The target is a class I SAM-dependent methyltransferase from Chloroflexota.

Target sequence: MVHALSEARRALRPGGRLIDLRPTMRNRRVELDLAGATLFLGEIDSSCTFSDHVAANASLDAALAAGDIRLEHKTAFAYVTDLDSLADLREFEAGFRRSVMPESIYEQIRLLTADETEDFLIRVRREIMIARYRRMPDTVLTESQ

Starting minibinder sequence: NEEETIEEKDYEASNKDEMKKVLKKFLGEKFGGFIDLILEVFGLDDDDDDDDEDITISFYDDDDDFYLIIIQDTKNN

This is the structural model for those sequences.
């Protein structure tokens, strides 16, 4: 992350645009849709990734403060992964490198779906940010002096 | 070392249509139909459709985290 952002900033010419799209530093939220209701079960702990995002944010903030770039747009949206079973959630967790799925999430699903007369859906919700920056013209520092 | 394993992929596109194809190919599974909305909201699909832009896309995805960094350099007219 930081390496790609640093190279992008070095390569960015005046008048060019930089788009930054990545998860926010909010943990993924796990929800259960059952019987027409949505229940929040807990968060996937991805705090192990936050130092990279802090470094990237600090790099952009420094460039903004220096007047090297200007923020044109910034927004966030939710990305949702639908999972049909506990087995699918286990497979989803098996892809984690450093994130931690709390066991309490599995316990809640097992308890809430123990009497499975209706279909249920497990939702993993992730906040994604997208920001667009403009590379500013170099400032002429030479004056009448 | 304690740094996460980073898989980076650099893609180049010479216009917005090529950029959309690359983004749809690699992000379609993650974002489904949102890729068109992303391009629209941030103006990646508006203005000139000529071939005067240099576009570089850096993409990384390791299931815990991901990023997409796009550079759109306008060529001189």
């Amino acid at each position: 992350m930081v390496h790609a952002l640093s190279e992008a900033r070095r390569a960015l010419r005046p008048g060019g645009r930089l788009i930054d799209l990545r998860p926010t530093m909010r943990n993924r939220r796990v929800e259960l849709d059952l019987a027409g209701a949505t229940l929040f079960l807990g968060e996937i702990d991805s705090s192990c990734t936050f130092s990279d995002h802090v470094a990237a944010n600090a790099s952009l903030d420094a460039a903004l403060a220096a007047g090297d770039i200007r923020l044109e747009h910034k927004t966030a949206f939710a990305y949702v992964t639908d999972l049909d079973s506990l087995a699918d959630l286990r497979e989803f967790e098996a892809g984690f490198r450093r994130s931690v799925m709390p066991e309490s999430i599995y316990e809640q699903i097992r308890l809430l779906t123990a009497d499975e007369t209706e279909d249920f859906l497990i939702r993993v919700r992730r906040e994604i940010m997208i920001a667009r920056y403009r590379r500013m013209p170099d400032t002429v520092l030479t004056e009448s002096q | 070392n304690e740094e996460e394993t980073i898989e980076e992929k650099d893609y180049e596109a010479s216009n917005k249509d090529e950029m959309k194809k690359v983004l749809k190919k690699f992000l379609g599974e993650k974002f489904g139909g949102f890729i068109d909305l992303i391009l629209e909201v941030f103006g990646l699909d508006d203005d000139d459709d000529d071939d005067d832009e240099d576009i570089t896309i850096s993409f990384y995805d390791d299931d815990d985290d991901f990023y997409l960094i796009i550079i759109q350099d306008t060529k001189n007219n």

Every structure and every gain, loss or neutral effect described here was computed, not measured.

## Round 1

L44A shortened a binder loop residue lying against target I19, and I71V trimmed a third-strand residue touching target A8. The variant was a better predicted binder and became the running best. A44 only grazed target R132, while V71 reached both A8 and L12. Binder L37 and V41 gained contacts with target F77 and I130, respectively, as F42 lost several, suggesting that the second helix had resettled.

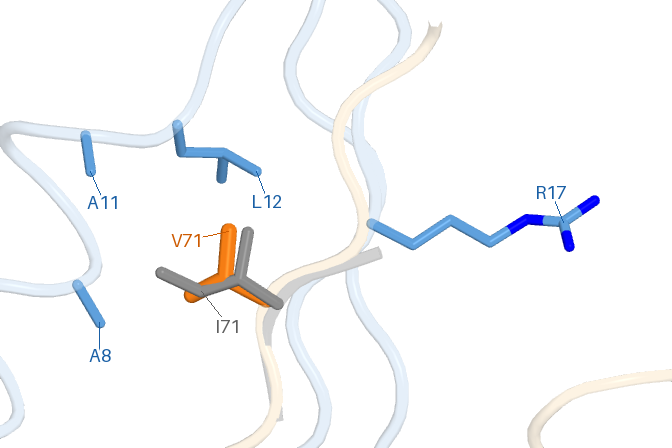
I71V beside target A8, A11, L12 and R17, with the old side chain gray, the new one orange and target residues blue. Throughout, dashed lines are the polar contacts of just the one model drawn; the text counts only contacts that most of the models share.

## Round 2

Y67F, V71K and D73E altered the binder's third strand, at residues touching target M1 and A4, A8 and L12, and R13, respectively. Predicted binding was essentially unchanged, and the substitutions were not kept. F67 added target R22 and E73 formed a salt bridge with R13, but K71 lost A8. Gains and losses may have cancelled.

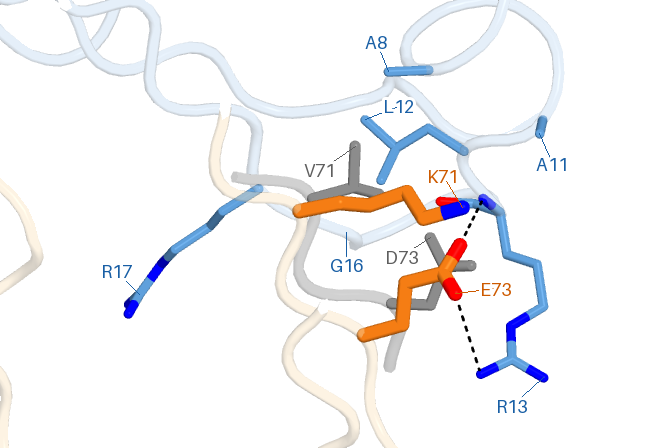
D73E and V71K near target A8, L12 and R13.

## Round 3

F66K and Y67I replaced neighboring aromatics in the same strand. F66 had rested against target L21, R22, P23 and I128, and Y67 against M1 and A4. Predicted affinity decreased sharply, and the pair was dropped. The complex could not be modelled reliably. A charge in the largely nonpolar site of F66 was plausibly costly, although loss of the Y67 ring may also have mattered.

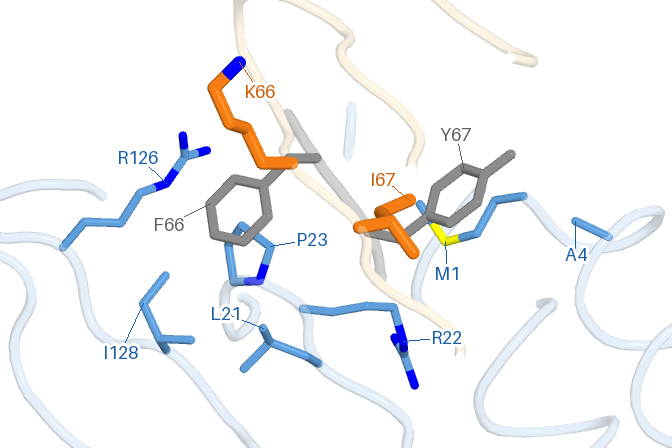
F66K and Y67I with target M1, A4, L21, P23 and I128.

## Round 4

L68A and I70Q changed binder strand residues whose backbones were hydrogen-bonded to target L21 and I19, respectively; the L68 side chain also touched L21. By the model, the variant was far less likely to bind, and it was discarded. Its placement was uncertain. Smaller or polar side chains may have deprived the paired strands of hydrophobic support.

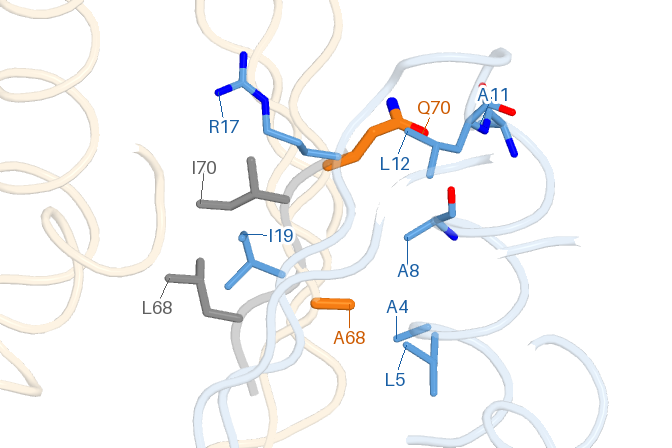
I70Q and L68A near target R17 and I19.

## Round 5

I38G removed a second-helix side chain touching target L21 and I130. D64E lengthened a binder loop residue that formed a salt bridge with target R28 and hydrogen bonds with the R97–S99 backbone. The pair was predicted to impair binding severely and was rejected. No dependable pose emerged. Glycine could have weakened the helix and its packing, or glutamate could have overshot the loop's hydrogen bonds.

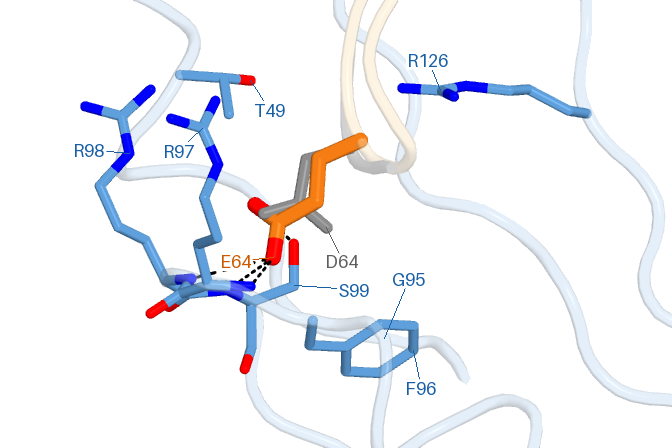
D64E beside target F96, R97, R98, S99 and R126.

## Round 6

F31L and D63M affected binder loop residues contacting target Y79 and G95, respectively. Predicted affinity stayed about level, so the running best stood. Both contacts survived, and the M63 backbone hydrogen-bonded to target R28, while binder D64 lost its salt bridge to that arginine. Leucine apparently sufficed against Y79.

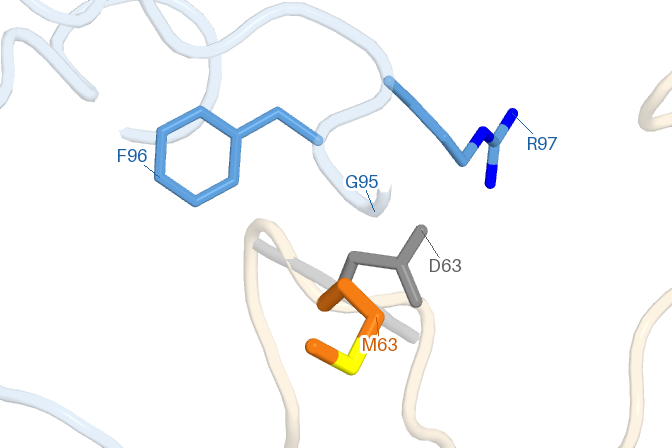
D63M beside target G95, F96 and R97.

## Round 7

L37P placed proline in the binder's second helix, where leucine had touched target F77 and I130. Predicted binding was improved, and the substitution was carried forward. P37 retained only F77, but binder A44, Y67 and T74 gained contacts with target H73, R22 and G15, respectively. Proline often disrupts helices, yet here it may have reshaped one to seat the binder better.

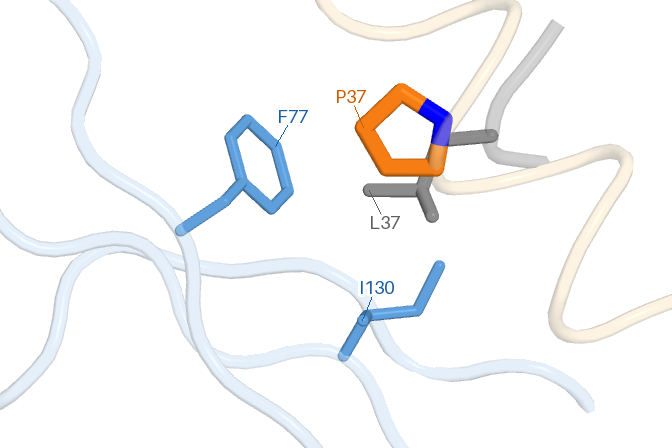
L37P with target F77 and I130.

## Round 8

D63P replaced the binder loop residue next to target G95. Q72A shortened a strand residue that met target R17 through both side chain and backbone. The result was a better predicted binder and the new running best. P63 lay against target F96 and R97, and A72 kept the backbone hydrogen bond. Proline may have stiffened the loop, and alanine may have made room for binder F42, which now reached R17.

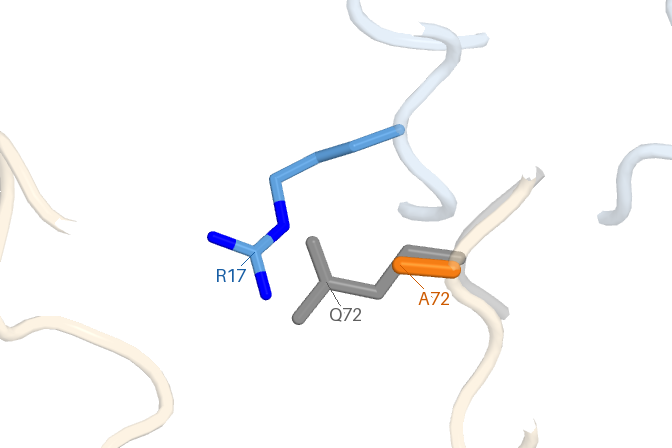
Q72A beside target R17.

## Round 9

E4D and D48E exchanged acidic residues in binder loops. E4 had no persistent target contact, and D48 only brushed target R17 and R134. The exchange left predicted binding about the same and was not retained. Neither new residue engaged the target consistently, so conservative changes at this periphery probably mattered little.

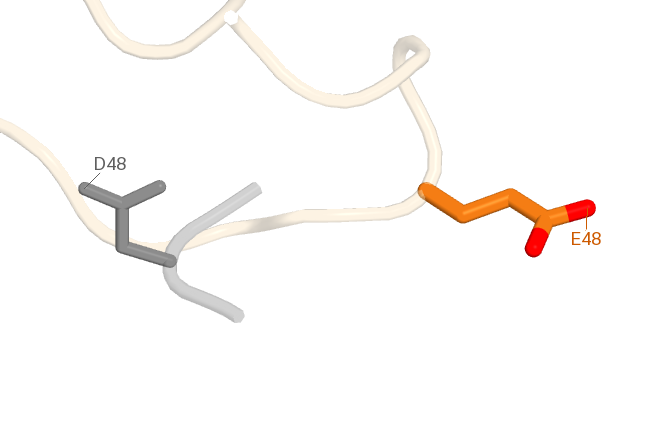
D48E, with the old binder overlaid on the new pose and no target residue close enough to draw.

## Round 10

E53L and D62S removed acids from the binder's second strand, one salt-bridged to target R17 and the other grazing R97. F66V shrank the third-strand residue touching target P23 and I128. Predicted affinity increased, and all three were adopted. V66 kept P23, while L53 and S62 made little or no contact. Binder D46 took over the R17 salt bridge, D54 paired with target R13, and E4 hydrogen-bonded to the M1 backbone. These indirect gains may explain the result.

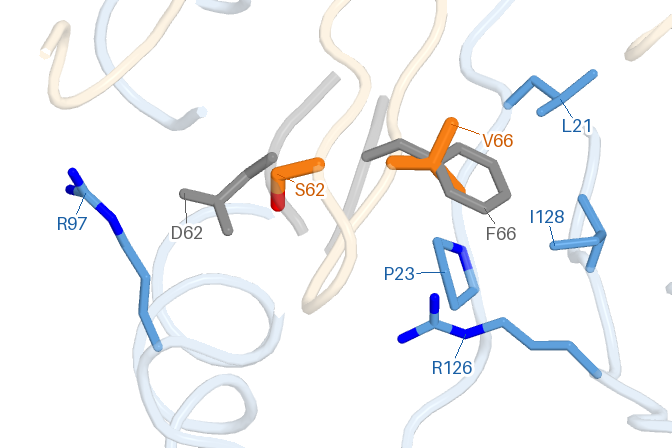
F66V and D62S near target P23, R97 and I128.

## Round 11

The substitutions were E4D, Y67G and I69L. Binder E4 and Y67 had both hydrogen-bonded to the target M1 backbone, Y67 also touched M1 and A4, and I69 rested on A4 and L5. This was a much poorer predicted binder and was set aside. L69 preserved its contacts and added target D20, but D4 and G67 lost M1. Glycine, lacking a side chain and favoring strands poorly, was the likeliest cause.

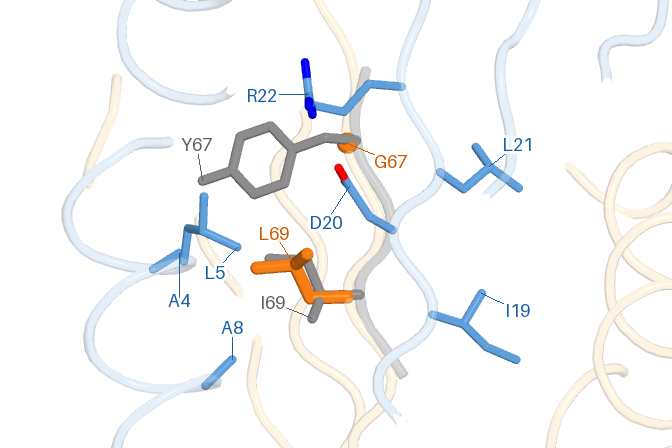
I69L and Y67G near target A4, L5, D20 and R22.

## Round 12

F42L and Y67L replaced binder rings with leucine. F42, in the second helix, had touched target R17 and I19, and Y67 had covered M1 and A4. Predicted binding was reduced, and neither was kept. L42 lost R17, while L67 lost A4 and the hydrogen bond to M1, though it reached R22. The smaller side chains probably covered these surfaces less well.

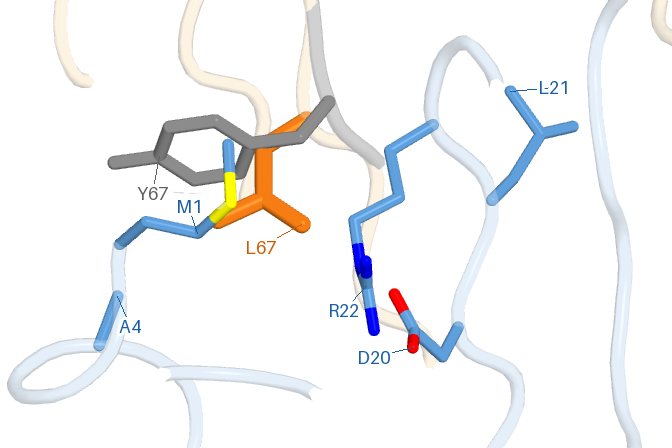
Y67L with target M1, A4 and R22.

## Round 13

F42W enlarged the binder ring on target R17 and I19, and D64N neutralized the aspartate hydrogen-bonded to target R97–S99. The model rated the variant far less likely to bind, and it was rejected. W42 preserved the old contacts, whereas N64 lost the R97–S99 bonds and bonded to the G95 backbone instead. This pointed to the missing carboxylate, a good acceptor for backbone NH groups, though tryptophan could have contributed.

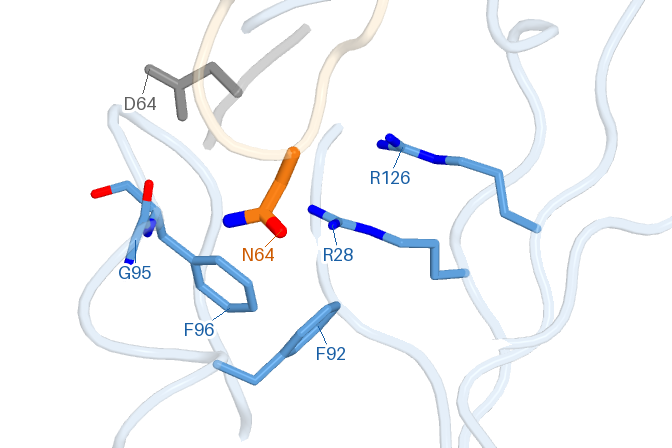
D64N near target G95, F96 and R126, with the old binder overlaid on the new pose.

## Round 14

I38A and F42Y altered second-helix residues touching target L21 and I130, and R17 and I19, respectively. D65S changed a binder strand residue that touched target T49 and hydrogen-bonded to H53, close to the like-charged D52. Predicted affinity decreased steeply, and all were discarded. Without a trustworthy pose, the cause remained open, but shrinking I38 may again have removed needed hydrophobic bulk.

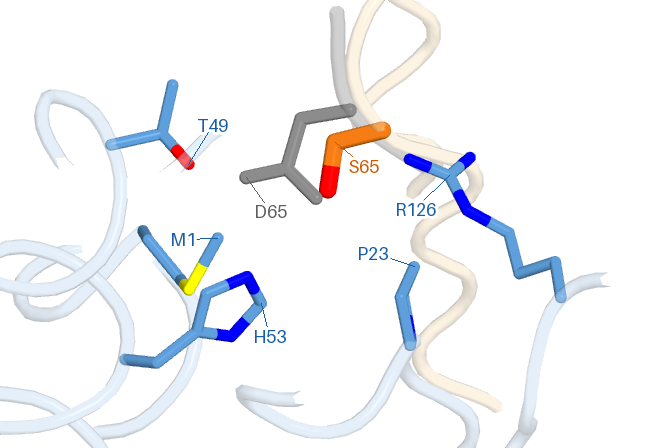
D65S near target T49 and H53.

## Round 15

E2K, F31W and P37D changed binder residues that, in order, grazed target R97, touched Y79 and touched F77. Together they were predicted to impair binding greatly and were not carried forward. All three contacts persisted, leaving the loss poorly explained, although binder E4, D54 and D64 lost polar interactions. Aspartate may have been ill suited to the nonpolar ring of F77.

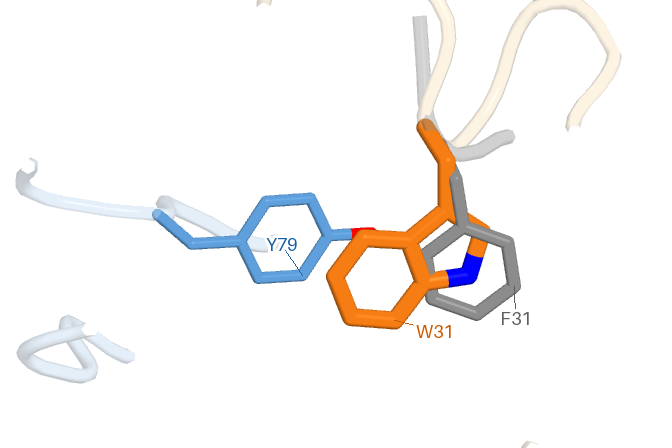
F31W beside target Y79.

## Round 16

V41R and F42Y modified adjacent second-helix residues. V41 had nestled against target H73, I130 and R132, and F42 against R17 and I19. Predicted binding was greatly reduced, and the running best stood. The model found no convincing arrangement. A long cation beside target R132 was plausibly unfavorable, but F42Y, now in its second large loss, could not be excluded.

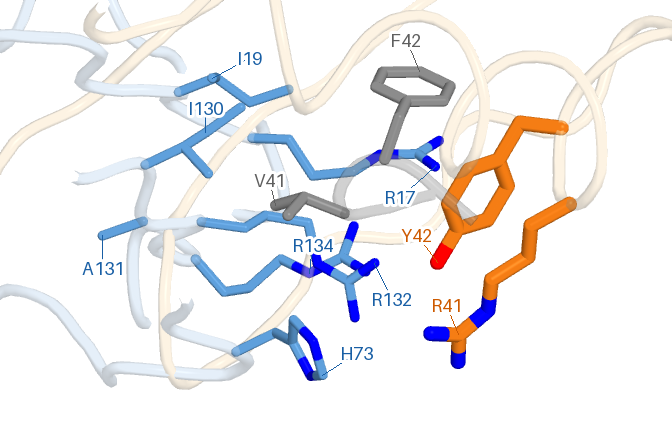
V41R and F42Y near target R17, I19, I130 and R132, with the variant overlaid on the earlier design's pose.

## Round 17

P63Y replaced the binder loop proline against target G95 and F96, while V66Q and L68W changed strand residues on target P23 and L21, respectively. The variant was a far poorer predicted binder and was dropped. Y63 moved to target R97, Q66 scarcely reached P23, and W68 kept its contacts. A looser loop and a polar residue at 66 may both have contributed.

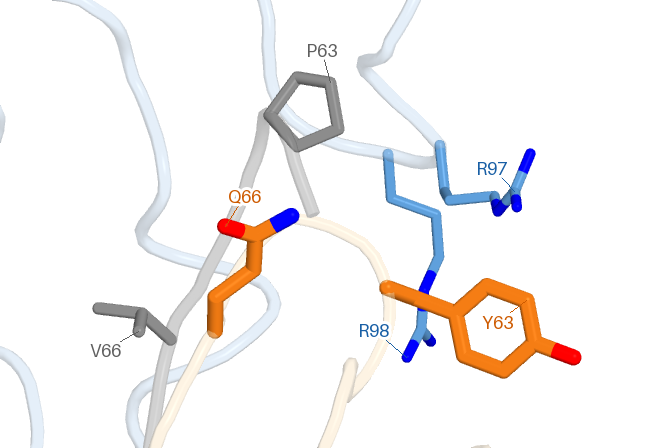
P63Y and V66Q near target R97 and R98, with the old binder overlaid on the new pose.

## Final design and target preferences

The overall best came from round 10 and carried L37P, L44A, E53L, D62S, D63P, F66V, I71V and Q72A. It was a far better predicted binder than the start, with a confidently modelled interface.

Final sequence: NEEETIEEKDYEASNKDEMKKVLKKFLGEKFGGFIDPILEVFGADDDDDDDDLDITISFYDSPDDVYLIIVADTKNN

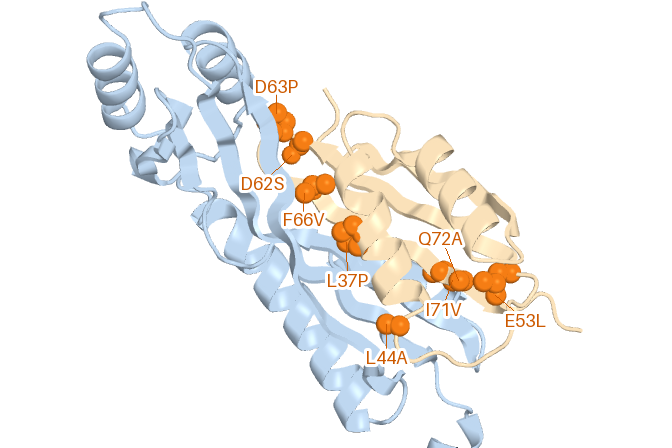
The final complex, with the target pale blue, the binder pale orange and side chains that differ from the start as orange spheres.

The predictions favor a binder strand pairing through L68, I70 and A72 with target L21, I19 and R17. Its side chains should be nonpolar at 66 and 68–70, aromatic at 67 against target M1 and A4, and can be small at 71 and 72. Alongside it, binder F31, F34, P37, I38, V41 and F42 cover the mostly hydrophobic surface of target I19, L21, F77, Y79 and I130.

Polar contacts complete the modelled interface. Aspartate is favored at binder 64, after P63, to hold the target R97–S99 loop. Binder D65 bonds to target H53, and D46, D54 and D73 complement target R13, R17 and R134.

The predictions disfavor shrinking I38, replacing F42 or D64, losing the ring at 67, and placing polar or charged residues at 37, 41, 66 or 70. Only L37P was tested alone, so these remaining preferences are inferences from combined substitutions.